Interviewer: The target is a chromo shadow domain-containing protein from Steinernema hermaphroditum: MVDPSEYGVANGQILEEIVGVSGVTGELVAVVKYRSGVIEAVPTEVVRVYYPIELIAFYENHLRVAPPQAPEAPEAPAA

The starting nanobody, numbered sequentially along its chain, is: DVQLQASGGGSVQAGGSLRLSCVASQNLLNFVLIGWYRQVPGSQRERVALIFEERLIYAGSVEGRFTISRDNAKNSIYLQMNNLKPEDSAVYYCRAEAARGYWGQGTQVTVSS

Co-folded model of the target and the binder:
Amino acid sequence: MVDPSEYGVANGQILEEIVGVSGVTGELVAVVKYRSGVIEAVPTEVVRVYYPIELIAFYENHLRVAPPQAPEAPEAPAA
Amino acid sequence: DVQLQASGGGSVQAGGSLRLSCVASQNLLNFVLIGWYRQVPGSQRERVALIFEERLIYAGSVEGRFTISRDNAKNSIYLQMNNLKPEDSAVYYCRAEAARGYWGQGTQVTVSS
Repeated sequence: MVDPSEYGVANGQILEEIVGVSGVTGELVAVVKYRSGVIEAVPTEVVRVYYPIELIAFYENHLRVAPPQAPEAPEAPAA
Repeated sequence: DVQLQASGGGSVQAGGSLRLSCVASQNLLNFVLIGWYRQVPGSQRERVALIFEERLIYAGSVEGRFTISRDNAKNSIYLQMNNLKPEDSAVYYCRAEAARGYWGQGTQVTVSS
């Protein structure tokens, strides 16, 4: 488990919003914005300790949006 | 261990332009959040411009004047700074973040009126 003391969530920063979540590194990392204006990448295993409701809400909002992961190439001929 | 080497700072008169470069020792696709911060003495580092996936995030004070970009083939992050003002004078740092974050050593930008 990552040491939460390295991140603003454990050092008095107040979450304003979760900008996004990425798995590009092989683990889920949230990009968060604090009320101070600071933006930071924080592993979701840390975020869920401090802001579980906000993380759940973020996931729920993105379950209704299916951003294309694979480029849809409908330039294919219709016939 | 990630190393970030920033360059391109210097002195310029107000209204001028500079382009900062930052070369990473690893593929930029290994990071979630990459970009530029700046710091004046006695203040905390502040966000200037970040790239998160396809999103570009700018501080309000630089929006429209600064452009962040990257070249994945060169493991490089760029900051084009146009219409520079004396309040843009600072040490500029590049940063790359995944589960943990890494800083470059900084490059000084000085804008004289």

Designer: All structures and binding effects here are computed predictions, not experimental measurements.

Interviewer: What does L33F do in the binder's CDR1?

Designer: Predicted affinity is higher, and this variant becomes the parent. Leu33 touches target Val31, Ile39, Glu40 and Ala41, whereas Phe33 concentrates on Val31. Binder Arg47 gains a hydrogen bond to the target's Gly37 backbone, while binder Glu97 and Ala99 lose theirs to target Ala41 and Tyr7. The ring's fit may matter more than the breadth of contact.

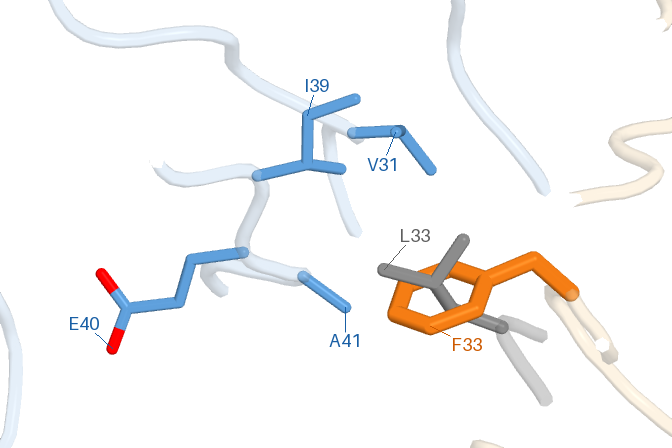
L33F beside target Val31, Ile39, Glu40 and Ala41, with the old side chain gray, the new one orange and target residues blue. Dashes in these pictures mark polar contacts in a single prediction; the description keeps to bonds found in a majority of the models.

Interviewer: And F52E, in CDR2?

Designer: Predicted affinity is far lower. Phe52 rests against target Val19, Gly20 and Val31, and with glutamate the binder cannot be placed reliably. Burying a charge on that nonpolar patch is probably costly.

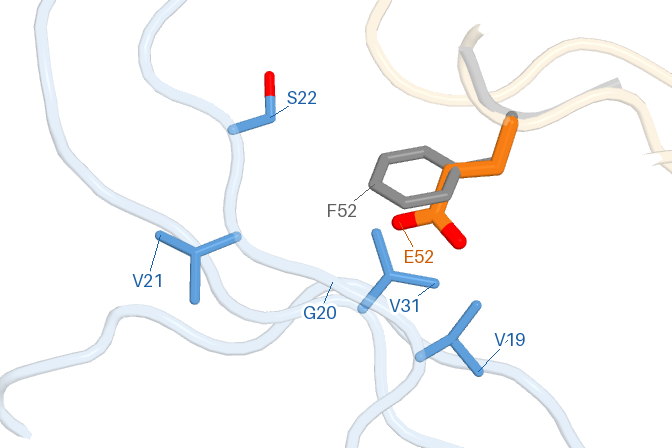
F52E overlaid on the parent's pose, near target Val19, Gly20 and Val31.

Interviewer: How about V32W/R55T/I57F, across CDR1 and CDR2?

Designer: The trio has much lower predicted affinity. In the parent, Val32 meets target Val29, Arg55 hydrogen-bonds to the backbone of target Val19, and Ile57 touches target Ile39. The variant's binding mode is uncertain, and no single substitution can be blamed.

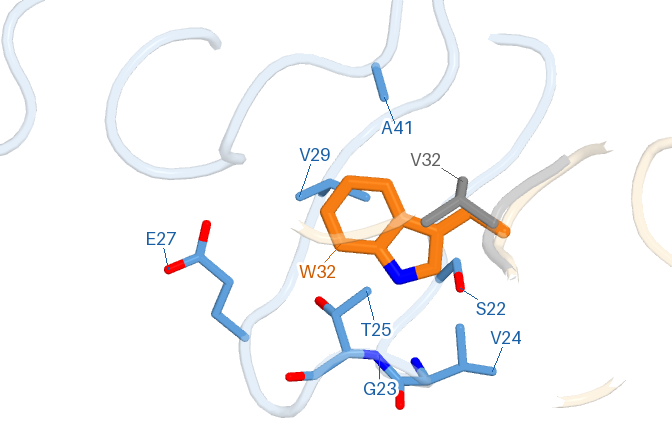
V32W overlaid on the parent's pose, near target Ser22, Val29 and Ala41.

Interviewer: What about R55K alone?

Designer: It gives higher predicted affinity and is carried forward. Lysine keeps the positive charge and the hydrogen bond to the target's Val19 backbone, but gives up arginine's packing against that residue. The contacts don't explain the gain.

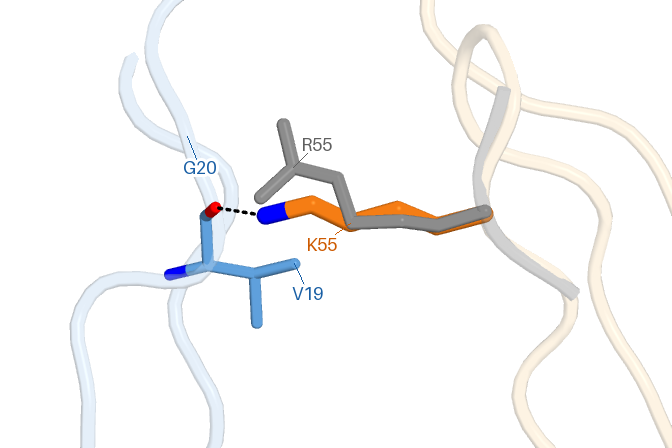
R55K beside target Val19 and Gly20.

Interviewer: Staying in CDR2, what does I57L do?

Designer: Predicted affinity drops sharply. Ile57 lies against target Ile39, while Leu57 meets target Val19 instead. The side chains differ only in branching, so the lost contact with Ile39 is a plausible cause.

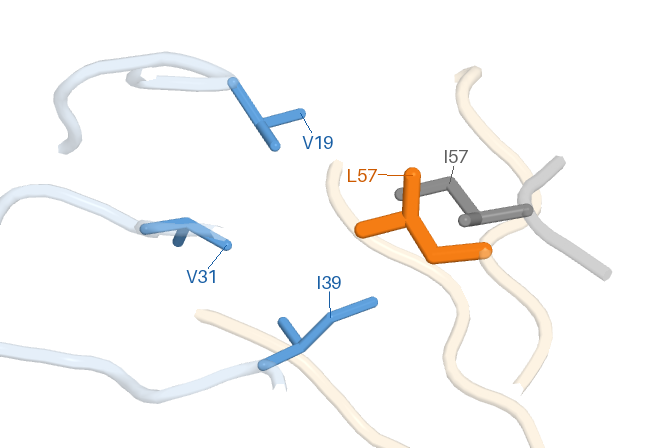
I57L among target Val19, Val31 and Ile39.

Interviewer: Turning to CDR3, what of A98Y?

Designer: This variant's predicted affinity is far lower. Ala98 only grazes Thr25 in a target loop, and tyrosine packs against it. Added contact evidently need not help, perhaps because a bulky ring is awkward to accommodate here.

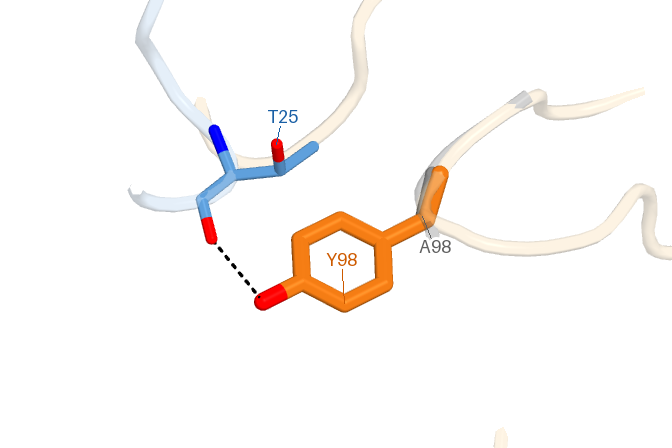
A98Y beside target Thr25.

Interviewer: And A98Q at the same position?

Designer: Predicted affinity is lower, though less severely than with tyrosine. Glutamine, like alanine, just brushes target Thr25, and binder Phe33 gains contact with target Ala41. Both results suggest that position 98 prefers a small residue.

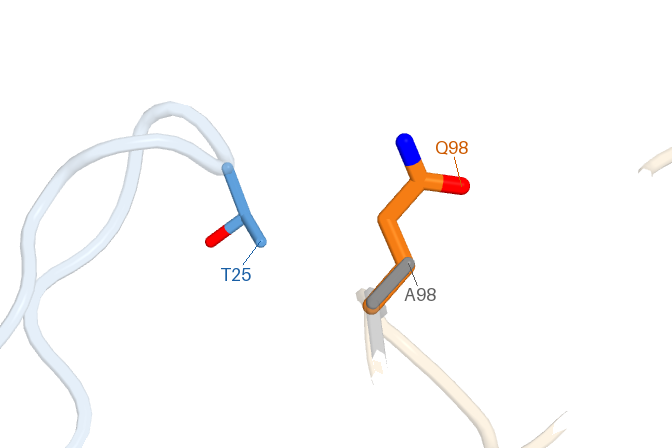
A98Q beside target Thr25.

Interviewer: What happens with F31L/A98D/A99N, in CDR1 and CDR3?

Designer: Together they lower predicted affinity greatly. Binder positions 31 and 98 still only skim target Val24 and Thr25, respectively. Asn99 turns a glancing contact with Thr25 into a hydrogen bond, and binder Phe52 gains contact with target Ser22. These additions leave the loss unexplained.

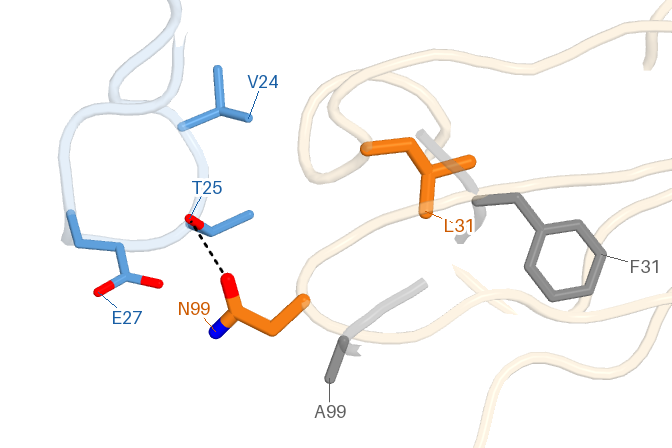
A99N and F31L near target Val24, Thr25 and Glu27.

Interviewer: How does F52W/K55T/E97D fare?

Designer: Predicted affinity is much lower, and no dependable complex emerges. In the parent, Phe52 covers the patch around target Gly20, Lys55 bonds to target Val19, and Glu97 in CDR3 leans on target Ala41. A larger ring might crowd its site and shorter side chains might fall short, but the effects can't be separated.

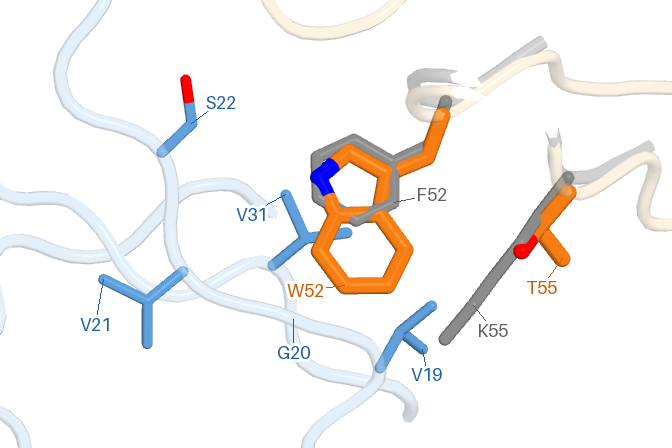
F52W and K55T overlaid on the parent's pose, near target Val19, Gly20 and Val31.

Interviewer: And F33T/E53G/A98P, with a substitution in each CDR?

Designer: Again predicted affinity is far lower, with the binder's placement in doubt. Threonine removes the ring that sits on target Val31. Binder Glu53 has only light contact with target Val21 and Ser22, as does Ala98 with Thr25, but glycine and proline could alter the loops' shapes.

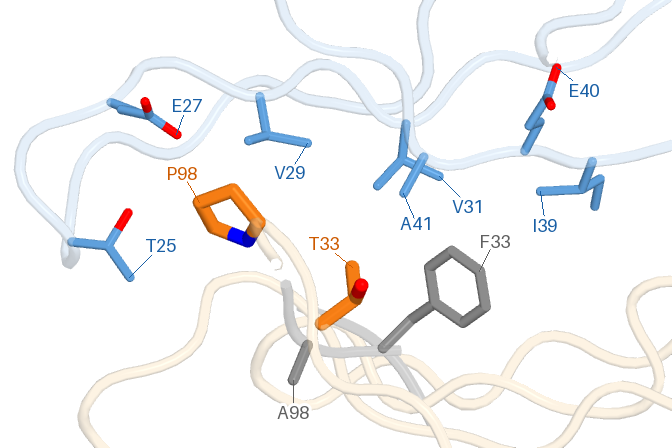
F33T and A98P with target Thr25, Val31 and Ile39.

Interviewer: What does I34V/I57L/A98G give?

Designer: Higher predicted affinity, making it the new parent. Position 34 in CDR1 has no consistent target contact before or after, and Gly98 grazes target Thr25 as alanine does. Leu57 now keeps the contact with target Ile39 while adding Val19. Since I57L alone is unfavorable, one or both companion substitutions probably change how the leucine sits.

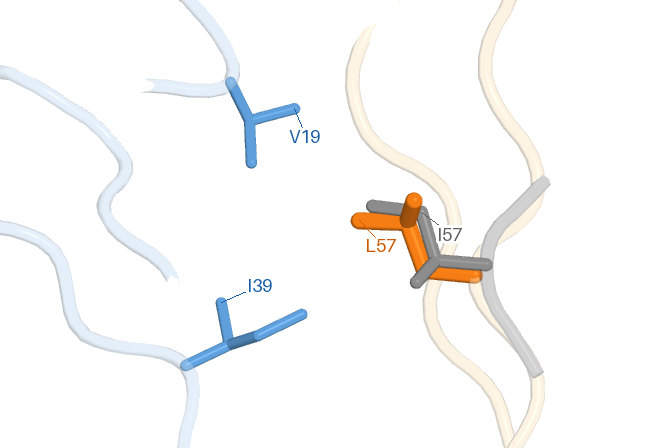
I57L beside target Val19 and Ile39.

Interviewer: What about N30L/V32Y/F33E, all in CDR1?

Designer: Predicted affinity falls steeply, and the modelled complex is unreliable. The parent's Asn30 skims target Val24 and Thr25, while its Val32 and Phe33 meet target Val29 and Val31. Extra bulk at 32 or charge at 33 could disrupt that nonpolar packing, though neither is isolated here.

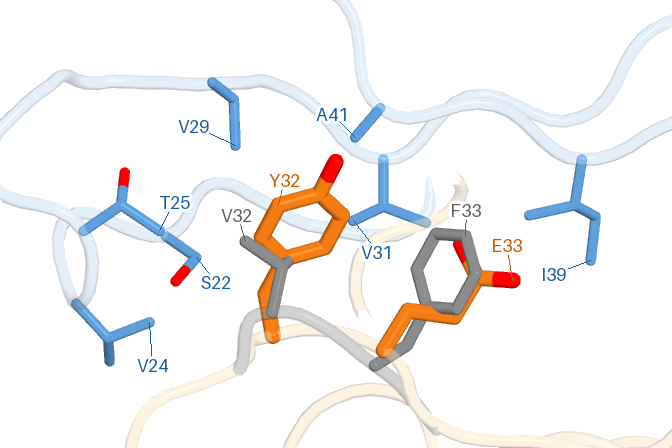
V32Y and F33E overlaid on the parent's pose, near target Val29 and Val31.

Interviewer: How does L57F compare?

Designer: Predicted affinity is essentially unchanged, so the parent keeps leucine. Phenylalanine also spans target Val19 and Ile39, and binder Phe33 picks up target Ala41. Either hydrophobic side chain seems able to bridge this site.

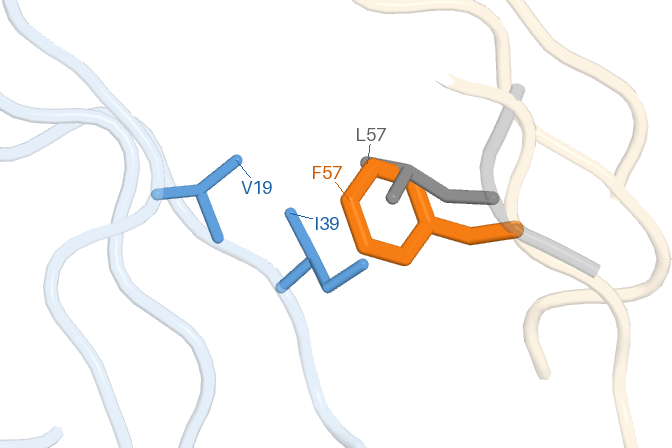
L57F beside target Val19 and Ile39.

Interviewer: And L29F/F33L/L57I, which restores two starting residues?

Designer: That combination has far lower predicted affinity. Position 29 in CDR1 still just brushes target Val24, and Ile57 holds target Ile39 but loses Val19. Leu33 regains its broad contacts, and the hydrogen bonds to target Ala41 and Tyr7 return while the one to Gry37 disappears. This resembles the starting interface, which may account for the drop.

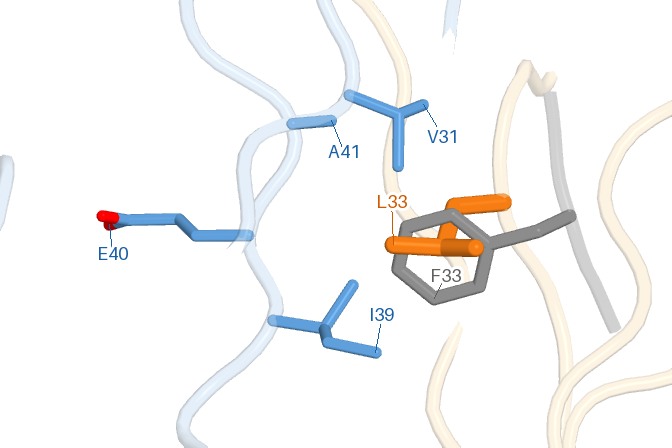
F33L beside target Val31, Ile39, Glu40 and Ala41.

Interviewer: What does F33R do by itself?

Designer: It leaves predicted affinity much lower, with no trustworthy binding mode. The ring against target Val31 gives way to a long, charged side chain, probably a poor partner for valine.

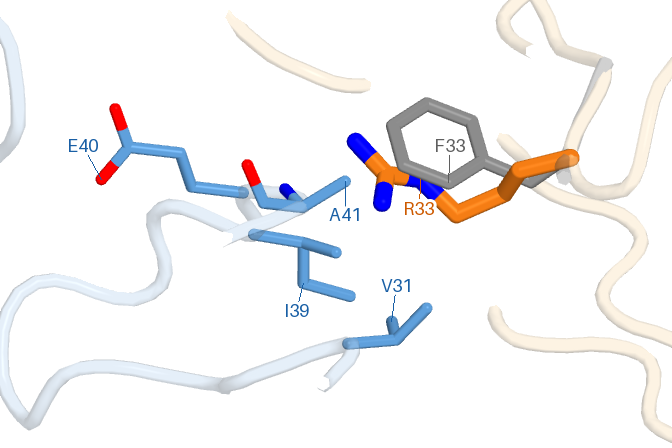
F33R overlaid on the parent's pose, near target Val31, Ile39, Glu40 and Ala41.

Interviewer: And F31Y, also in CDR1?

Designer: Predicted affinity is far lower, and the binder's position becomes uncertain. Binder Phe31 hardly touches target Val24, so the contacts don't reveal why an added hydroxyl matters so much.

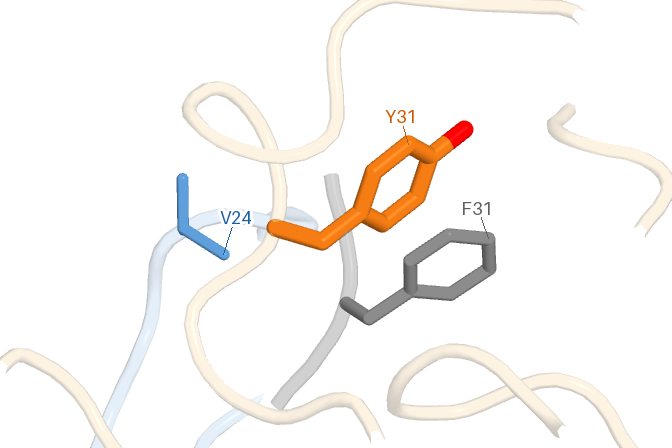
F31Y beside target Val24.

Interviewer: Which design comes out best overall?

Designer: The one carrying L33F/I34V/R55K/I57L/A98G, with a confidently modelled interface and far higher predicted affinity than the start: DVQLQASGGGSVQAGGSLRLSCVASQNLLNFVFVGWYRQVPGSQRERVALIFEEKLLYAGSVEGRFTISRDNAKNSIYLQMNNLKPEDSAVYYCRAEGARGYWGQGTQVTVSS

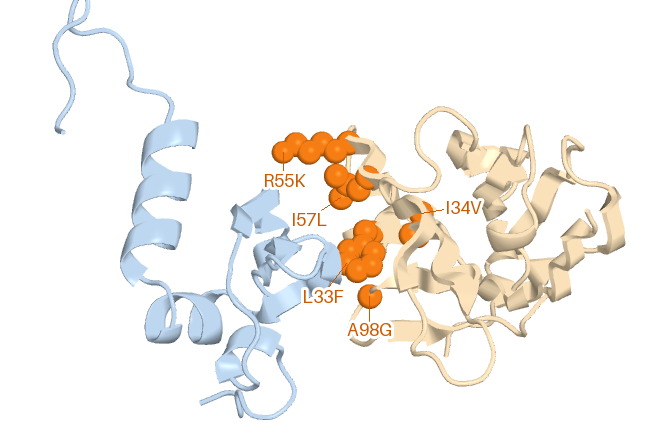
The final complex, with the target pale blue, the binder pale orange and side chains that differ from the start as orange spheres.

Interviewer: So what does this target want from a binder?

Designer: The predictions favor hydrophobic cover for its strands: binder Phe33 on target Val31, Phe52 over target Val19, Gly20 and Val31, and Val32 on target Val29. At 57 they favor leucine or phenylalanine spanning target Val19 and Ile39, an arrangement seen with binder Val34 and Gly98 present.

Around that core, binder Lys55 and framework Arg47 hydrogen-bond to the target backbone at Val19 and Gly37, although Arg47 lies near the like-charged target Lys33. Binder Arg47 and Leu50 also rest on target Ile39, and Glu97 on target Ala41.

The predictions disfavor charge at binder positions 33 and 52, larger residues at 98 and tyrosine at 31. Extra contact with the target's Thr25 loop brings no predicted benefit in these variants.